The target is an MmgE/PrpD family protein from Cryptosporangium, possibly a single domain of it: MTPSSPYGPASFAEVYPDVVAAGSLATALGRAAADAGLDLGEIQAADPMVVLEWAEVRSVTPEGRPLWVRTTPFERVFGIDGRSHDGQRLRGGTSDLTEVARAAAAWRSGATFEEIRRAAAFLLP

The starting binder is a nanobody: QVQLQESGGGLVQAGGSLRLSCAASGSIISDDDVGWYRQAPGKQREFVAISELGKKDYAGSVKGRFTISRDNAKNTVYLQMNSLEPEDTAVYYCNVFTPDGPYWGQGTQVTVSA

Structure prediction before any mutation:
Amino acid sequence: MTPSSPYGPASFAEVYPDVVAAGSLATALGRAAADAGLDLGEIQAADPMVVLEWAEVRSVTPEGRPLWVRTTPFERVFGIDGRSHDGQRLRGGTSDLTEVARAAAAWRSGATFEEIRRAAAFLLP
Amino acid sequence: QVQLQESGGGLVQAGGSLRLSCAASGSIISDDDVGWYRQAPGKQREFVAISELGKKDYAGSVKGRFTISRDNAKNTVYLQMNSLEPEDTAVYYCNVFTPDGPYWGQGTQVTVSA
Repeated sequence: MTPSSPYGPASFAEVYPDVVAAGSLATALGRAAADAGLDLGEIQAADPMVVLEWAEVRSVTPEGRPLWVRTTPFERVFGIDGRSHDGQRLRGGTSDLTEVARAAAAWRSGATFEEIRRAAAFLLP
Repeated sequence: QVQLQESGGGLVQAGGSLRLSCAASGSIISDDDVGWYRQAPGKQREFVAISELGKKDYAGSVKGRFTISRDNAKNTVYLQMNSLEPEDTAVYYCNVFTPDGPYWGQGTQVTVSA
């Protein structure tokens, strides 16, 4: 890492030390959920080439699409993307994995878009 | 589901330019975040460029030389690469982050000769 670049990469480990320590984003998210008393079910890496950068939280229904979680480059932001039970796009970013876990737990419970947003203010309207 | 097909790679001399294209099919991606990554043989994949919520960002090694853009009418993402250097040699992958999942293209080879 060179100190001369205003856009030079901080190493992934400097930005996401918790993800590196956990060995994957899926494990890091699971730890944050457990610490908050939340059950997100099985959390998987979305792609074996990007276990640090992408994770999926499974829907409780067999027909449901997962909720996707990712890291972003250069600054600490965990992004989520997916759909609520009532069909609205769930999208937003936060520096706090516990906030992601709360959003995911509310989503897994079958909450409506508005109910999830009340639990997770970082989600875009 | 989204299918992504990169094109525009090839062999180019140092100092040259290439424009990579990533054509999306199966879904409109105009509201989705898009990016480019690259992987040289024997190295880890590294971030190159992203367009997220209308904001663009670049790896320091390519800033000022590479530009990400898109043409929503063609459902296509571009990477304009200028002043290419041998260390830019890699397979370039486009990526789209959608509510149905992350999607990756198959990659296109860029080779920059000295």

Numbering runs sequentially along each chain rather than following an antibody scheme. The target site spans strands bearing the aromatics W54 and W68 and the charged R70, D81, R83, R89 and R91. Neighboring loops contribute R65, P73, F74 and E75. All structures and outcomes here are computed, and none has been confirmed by experiment.

## Mutant 1: D31G, P99T, D100G

The binder's D31, in CDR1, makes a backbone hydrogen bond to target R91. In CDR3, P99 rests against target D81, G82, R83 and R89, and D100 forms a salt bridge with target R65.

The mutant's predicted grip is far looser than the starting design's. No reliable bound structure emerges. Lost charge and floppier loops are plausible causes, but the three mutations cannot be separated.

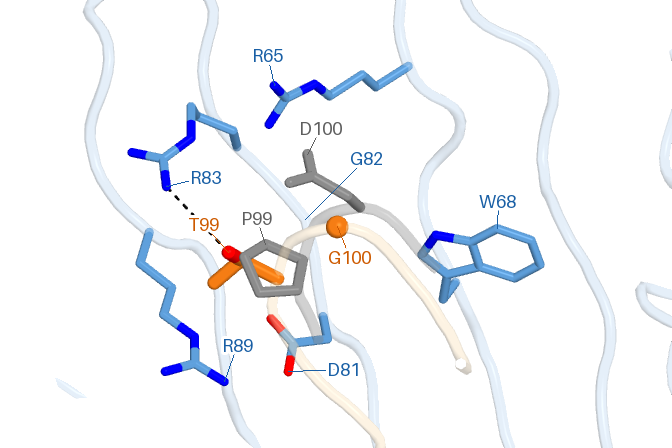
P99T and D100G near target R65, R83 and R89, with old side chains gray, new ones orange and target residues blue. The close-ups each come from a single predicted structure, whose polar contacts are dashed; only those that persist from model to model count as bonds in the text.

## Mutant 2: D31E, P99Y

D31E lengthens the acid whose backbone bonds to target R91. P99Y puts a large aromatic where proline meets target D81 through R83.

Modelled engagement is reduced, and the binder's placement becomes uncertain. Tyrosine may crowd the site or relax a turn that proline held, though D31E could also contribute.

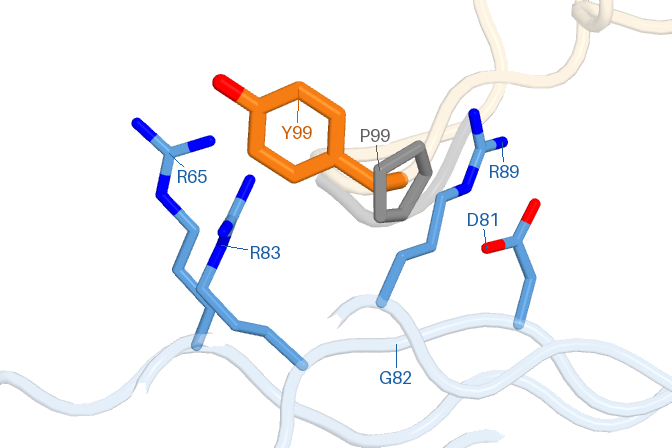
P99Y beside target D81, G82, R83 and R89.

## Mutant 3: D32R, D100N

The binder's D32 and D100 form salt bridges with target R89 and R65, respectively. One charge is reversed and the other neutralized.

Under these mutations, predicted affinity goes down sharply. The complex is too uncertain to read, but both bridges would be forfeited, and the new arginine could repel target R89.

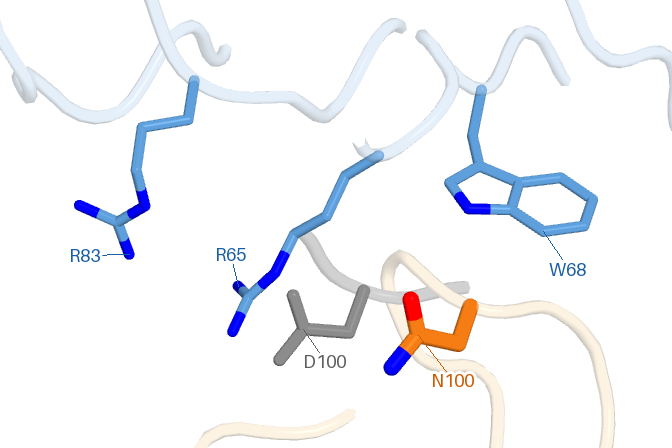
D100N near target R65, W68 and R83.

## Mutant 4: D33H

The binder's D33, in CDR1, pairs with two target arginines, R70 and R91.

Affinity is estimated to be lower than that of the running best, with no dependable pose. This lone mutation implicates position 33 directly: a bulkier, mostly neutral histidine probably cannot replace a compact carboxylate between two positive charges.

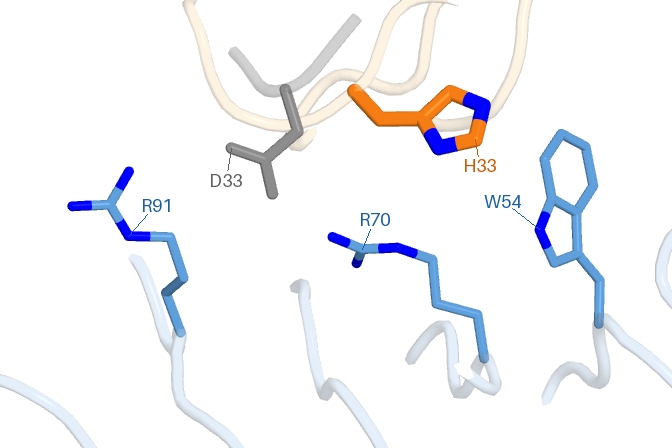
D33H with target W54, R70 and R91.

## Mutant 5: F97A, D100W

In CDR3, F97 lies against target W54, W68, R70 and D81, while D100 pairs with target R65.

With these mutations, computed affinity falls, and no convincing complex forms. Alanine gives up aromatic packing and tryptophan gives up a charge, so either could be responsible.

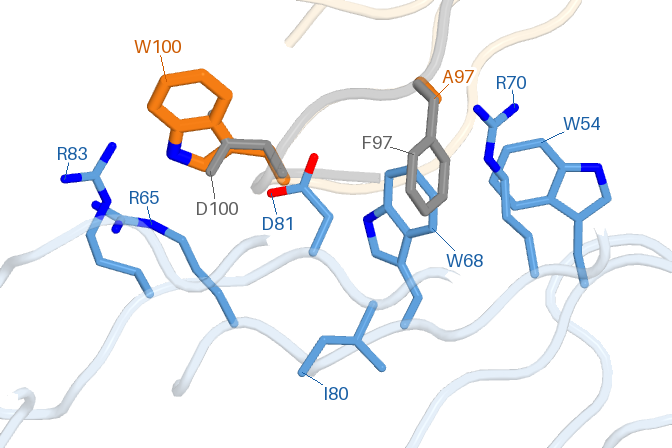
F97A and D100W among target W54, R65, W68 and R70.

## Mutant 6: D100M

Only the binder's D100, the partner of target R65, changes here, becoming a flexible, uncharged methionine.

The prediction is that D100M greatly weakens binding. The binder finds no trustworthy position. Since this mutation suffices alone, losing the aspartate may also explain much of the decline in mutants 1, 3 and 5.

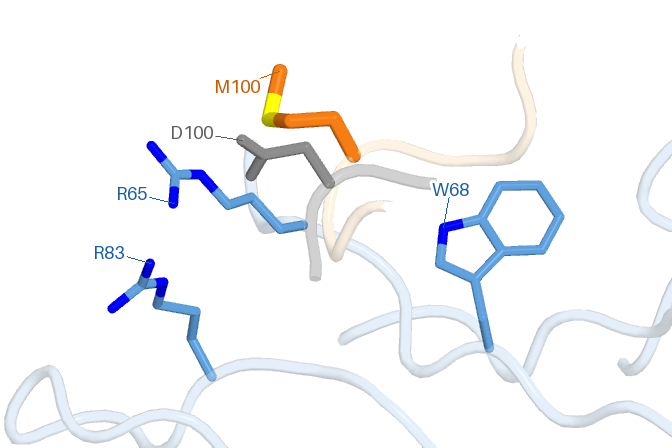
D100M near target R65, W68 and R83.

## Mutant 7: D100Y, P102Y

Tyrosines replace two CDR3 residues: D100, which bridges to target R65, and P102, which sits against target W54 and W68.

The predicted grip is much looser than before, and the pose is unresolved. Removing D100 could account for that, so we learn little about P102 itself.

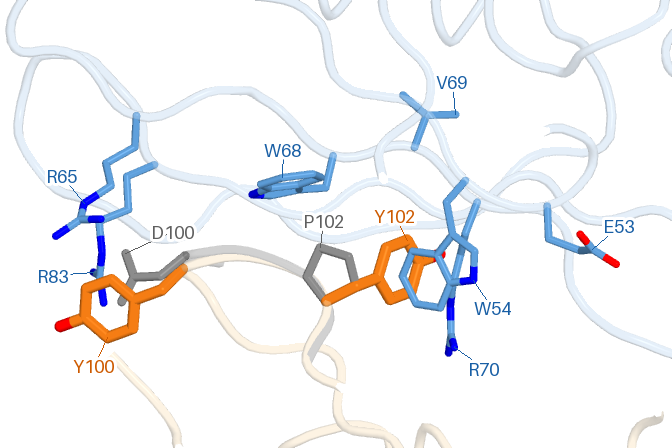
P102Y and D100Y laid onto the earlier design's pose, near target W54, R65 and W68.

## Mutant 8: F97W, D100W

F97W enlarges the binder's ring beside target W54 and W68. D100W again replaces the acid facing target R65.

Computed engagement is greatly reduced, without a credible bound arrangement. The missing aspartate is the likely cause and could mask any effect of the larger ring.

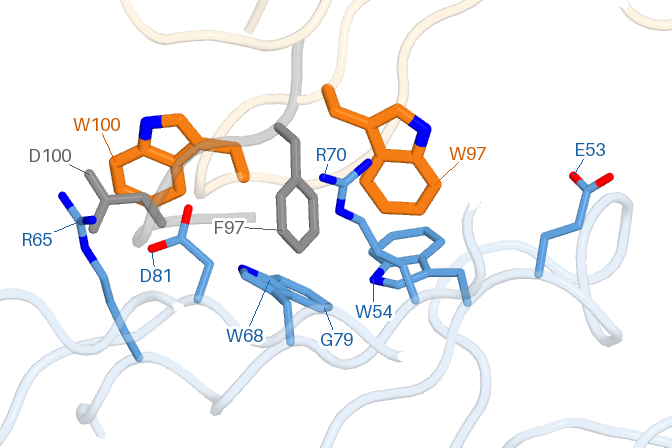
F97W and D100W with target W54, R65, W68 and R70.

## Mutant 9: D31E, F97R

The binder's D31, backbone-bonded to target R91, becomes glutamate. F97, which touches target W54, W68, R70 and D81, becomes arginine.

Under this pair, predicted affinity goes down, and no firm pose appears. Arginine might pair with target D81, but would also bring positive charge near target R70. Neither mutation is isolated.

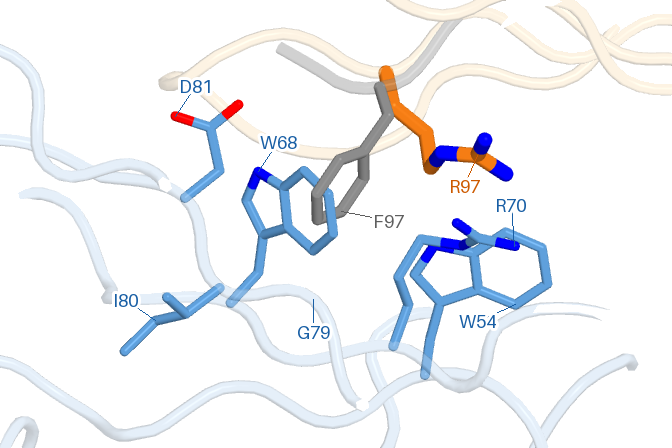
F97R among target W54, W68, R70 and D81.

## Mutant 10: I28D, E52F

The binder's I28, in CDR1, has no consistent target contact. E52, in CDR2, forms a salt bridge with target R70.

Affinity is estimated to be far higher than that of the running best, so both mutations are carried forward. F52 lies against target R70, T72, V77 and G79, while D28 makes no lasting contact. Elsewhere, binder D100 gains a bridge to target R83, binder W104 reaches target W54, and binder D33 approaches the like-charged target D81. Covering this largely uncharged patch with a ring probably outweighs the lost salt bridge, although I28D may contribute indirectly.

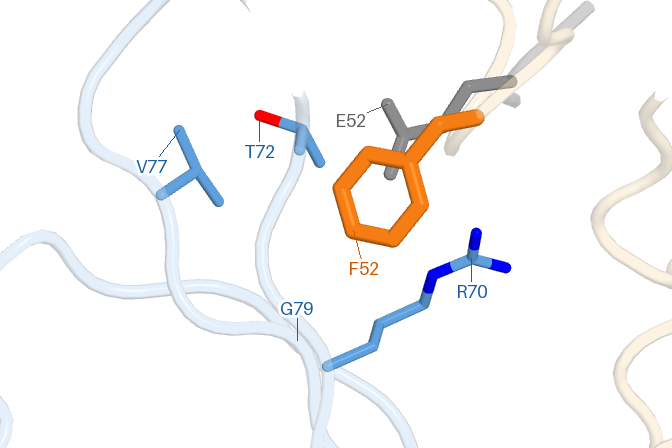
E52F with target R70, T72, V77 and G79.

## Mutant 11: D33M, I50V, G101L

The binder's D33 now bridges to target R91 and sits near target D81. I50, in CDR2, touches target P73, and G101, in CDR3, grazes target W68.

With these mutations, modelled affinity falls steeply. M33 meets target R70 and T72, while the other two positions keep their contacts. The binder shifts: its K55 reaches target F74, but its F47 leaves target P73 and F74, and its F52 leaves target T72. Losing D33's salt bridge is a plausible cause, consistent with mutant 4.

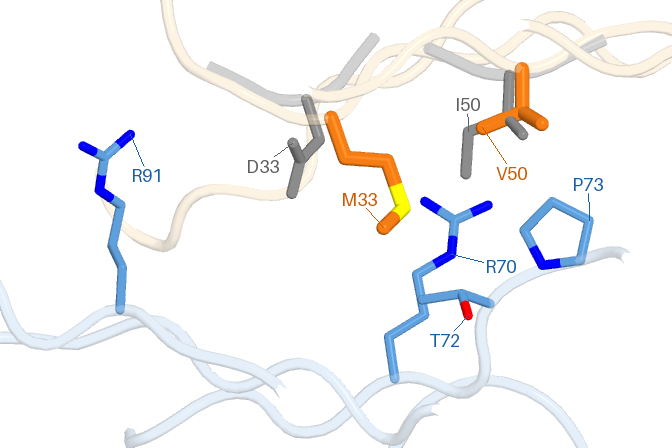
D33M and I50V near target R70, T72, P73 and R91.

## Mutant 12: F97W

The binder's F97, against target W54, W68, R70 and D81, now becomes tryptophan with no accompanying mutation.

My reading of the prediction is that F97W leaves binding about unchanged, and it is not kept. W97 retains those contacts and adds target V69, while binder K55 loses a bridge to target E75. Either ring seems to fit, which supports blaming D100W in mutant 8.

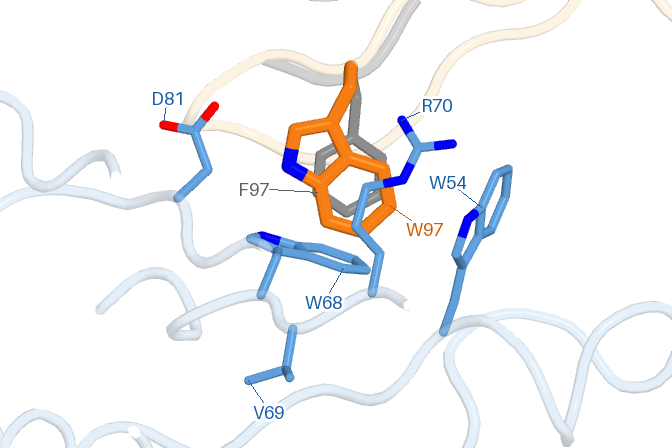
F97W with target W54, W68, V69, R70 and D81.

## Mutant 13: D31N, D57K, F97W

The binder's D31 makes backbone hydrogen bonds to target R89 and R91. D57, in CDR2, touches target F74, and F97 lies against target W54, W68, R70 and D81.

The predicted grip is tighter than before, and this mutant becomes the running best. N31 keeps both backbone bonds, and K57 forms a salt bridge with target E75. W97 and binder P99 lose contact with target D81, while binder N95 and W104 leave target W54. Because F97W alone changed little, the new charge pair is the likeliest explanation, though D57K is never tested alone.

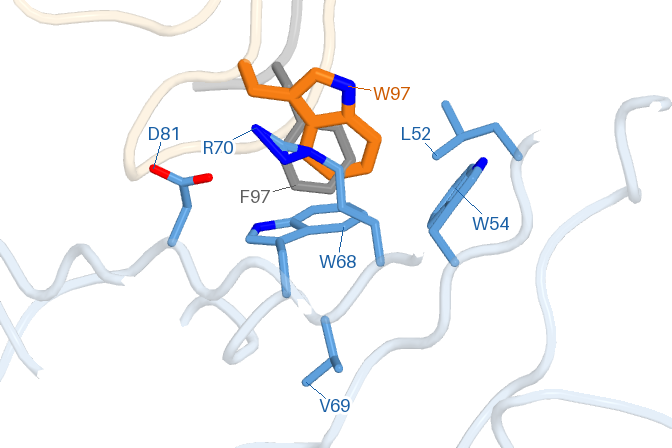
F97W among target W54, W68, R70 and D81.

## Mutant 14: D32Q, F52Y, Y58E

The binder's D32 bridges to target R89, and F52 covers target R70, T72, V77 and G79. Y58, in CDR2, touches target Y7.

Predicted engagement is reduced relative to the running best. Q32 holds target R89 through only a hydrogen bond. Y52 bonds to target E75 but leaves target R70 and G79, and E58 has no regular partner. Each mutation gives something up, so the cost may be shared.

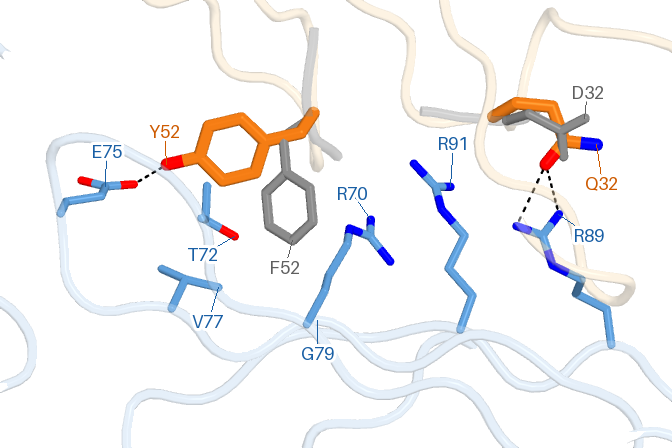
F52Y and D32Q with target T72, E75, V77 and R89.

## Mutant 15: D33E, T98Q, P99D

The binder's D33 pairs with target R70 and R91. In CDR3, T98 brushes target D81 and R89, and P99 rests on target G82, R83 and R89.

Under these mutations, computed affinity goes down sharply, leaving no interpretable pose. Offering acids to nearby arginines is apparently not enough. Side-chain length at 33 or loop shape at 99 may matter too.

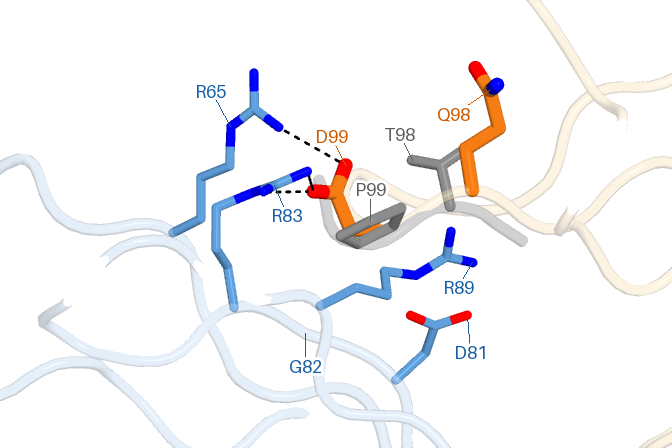
P99D and T98Q near target D81, G82, R83 and R89.

## Mutant 16: K56L

The binder's K56, in CDR2, makes no persistent contact with the target.

Affinity is estimated to be higher than that of the running best, and K56L is kept. L56 also stays clear of the target. Binder F52 gains contact with target F74, while binder R45 loses target M49. These contacts do not clearly explain the gain, which may be indirect.

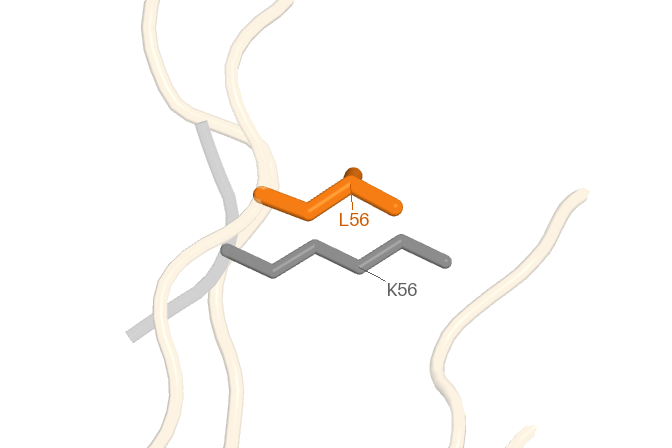
K56L, with no target residue close enough to be drawn.

## Mutant 17: N31S, L53T, P99V

The binder's N31 bonds through its backbone to target R89 and R91. L53, in CDR2, lies against target R91 and G92, and P99 against target G82, R83 and R89.

With these mutations, predicted affinity falls steeply. S31 keeps only the bond to target R91, T53 just skims target R91 and L124, and V99 retains proline's contacts. Binder F47 also loses target F74. Thinner packing and a less constrained CDR3 could both contribute.

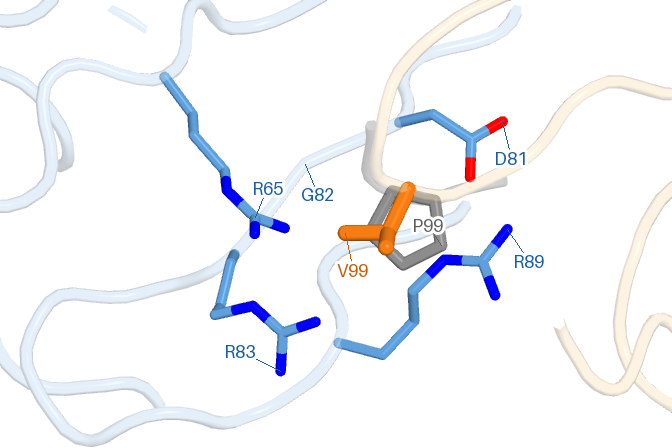
P99V beside target G82, R83 and R89.

## What the predictions favor

The best design is mutant 16, which carries I28D, D31N, E52F, K56L, D57K and F97W. It has a confidently modelled interface and is predicted to bind far better than the starting nanobody.

Its sequence is: QVQLQESGGGLVQAGGSLRLSCAASGSDISNDDVGWYRQAPGKQREFVAISFLGKLKYAGSVKGRFTISRDNAKNTVYLQMNSLEPEDTAVYYCNVWTPDGPYWGQGTQVTVSA

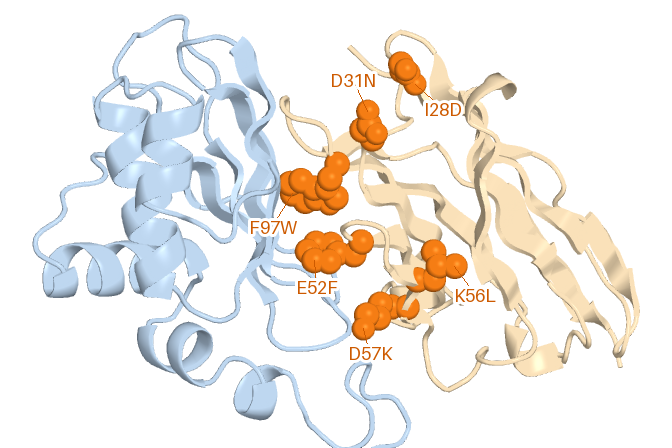
The final complex, with the target pale blue, the binder pale orange and side chains that differ from the start as orange spheres.

The predictions favor aspartates facing the target's arginines. Single mutations support binder D100, opposite target R65, and binder D33, between target R70 and R91. Binder D32, opposite target R89, is supported only by combined mutations. Near target E75, the favored charge appears to reverse, with lysine at binder position 57.

Between these charges, the target seems to want rings. The best design places phenylalanine at binder position 52 over target T72, F74, V77 and G79, while either phenylalanine or tryptophan at 97 suits target W54 and W68. Binder F47 and I50 cover target P73 and F74, and binder L53 covers target R91 and G92. Leucine is preferred to lysine at binder position 56, for unclear reasons.

Above all, the predictions argue against replacing binder D33 or D100. They also suggest keeping an aromatic at 97 and the prolines at 99 and 102, although those were removed only alongside other mutations.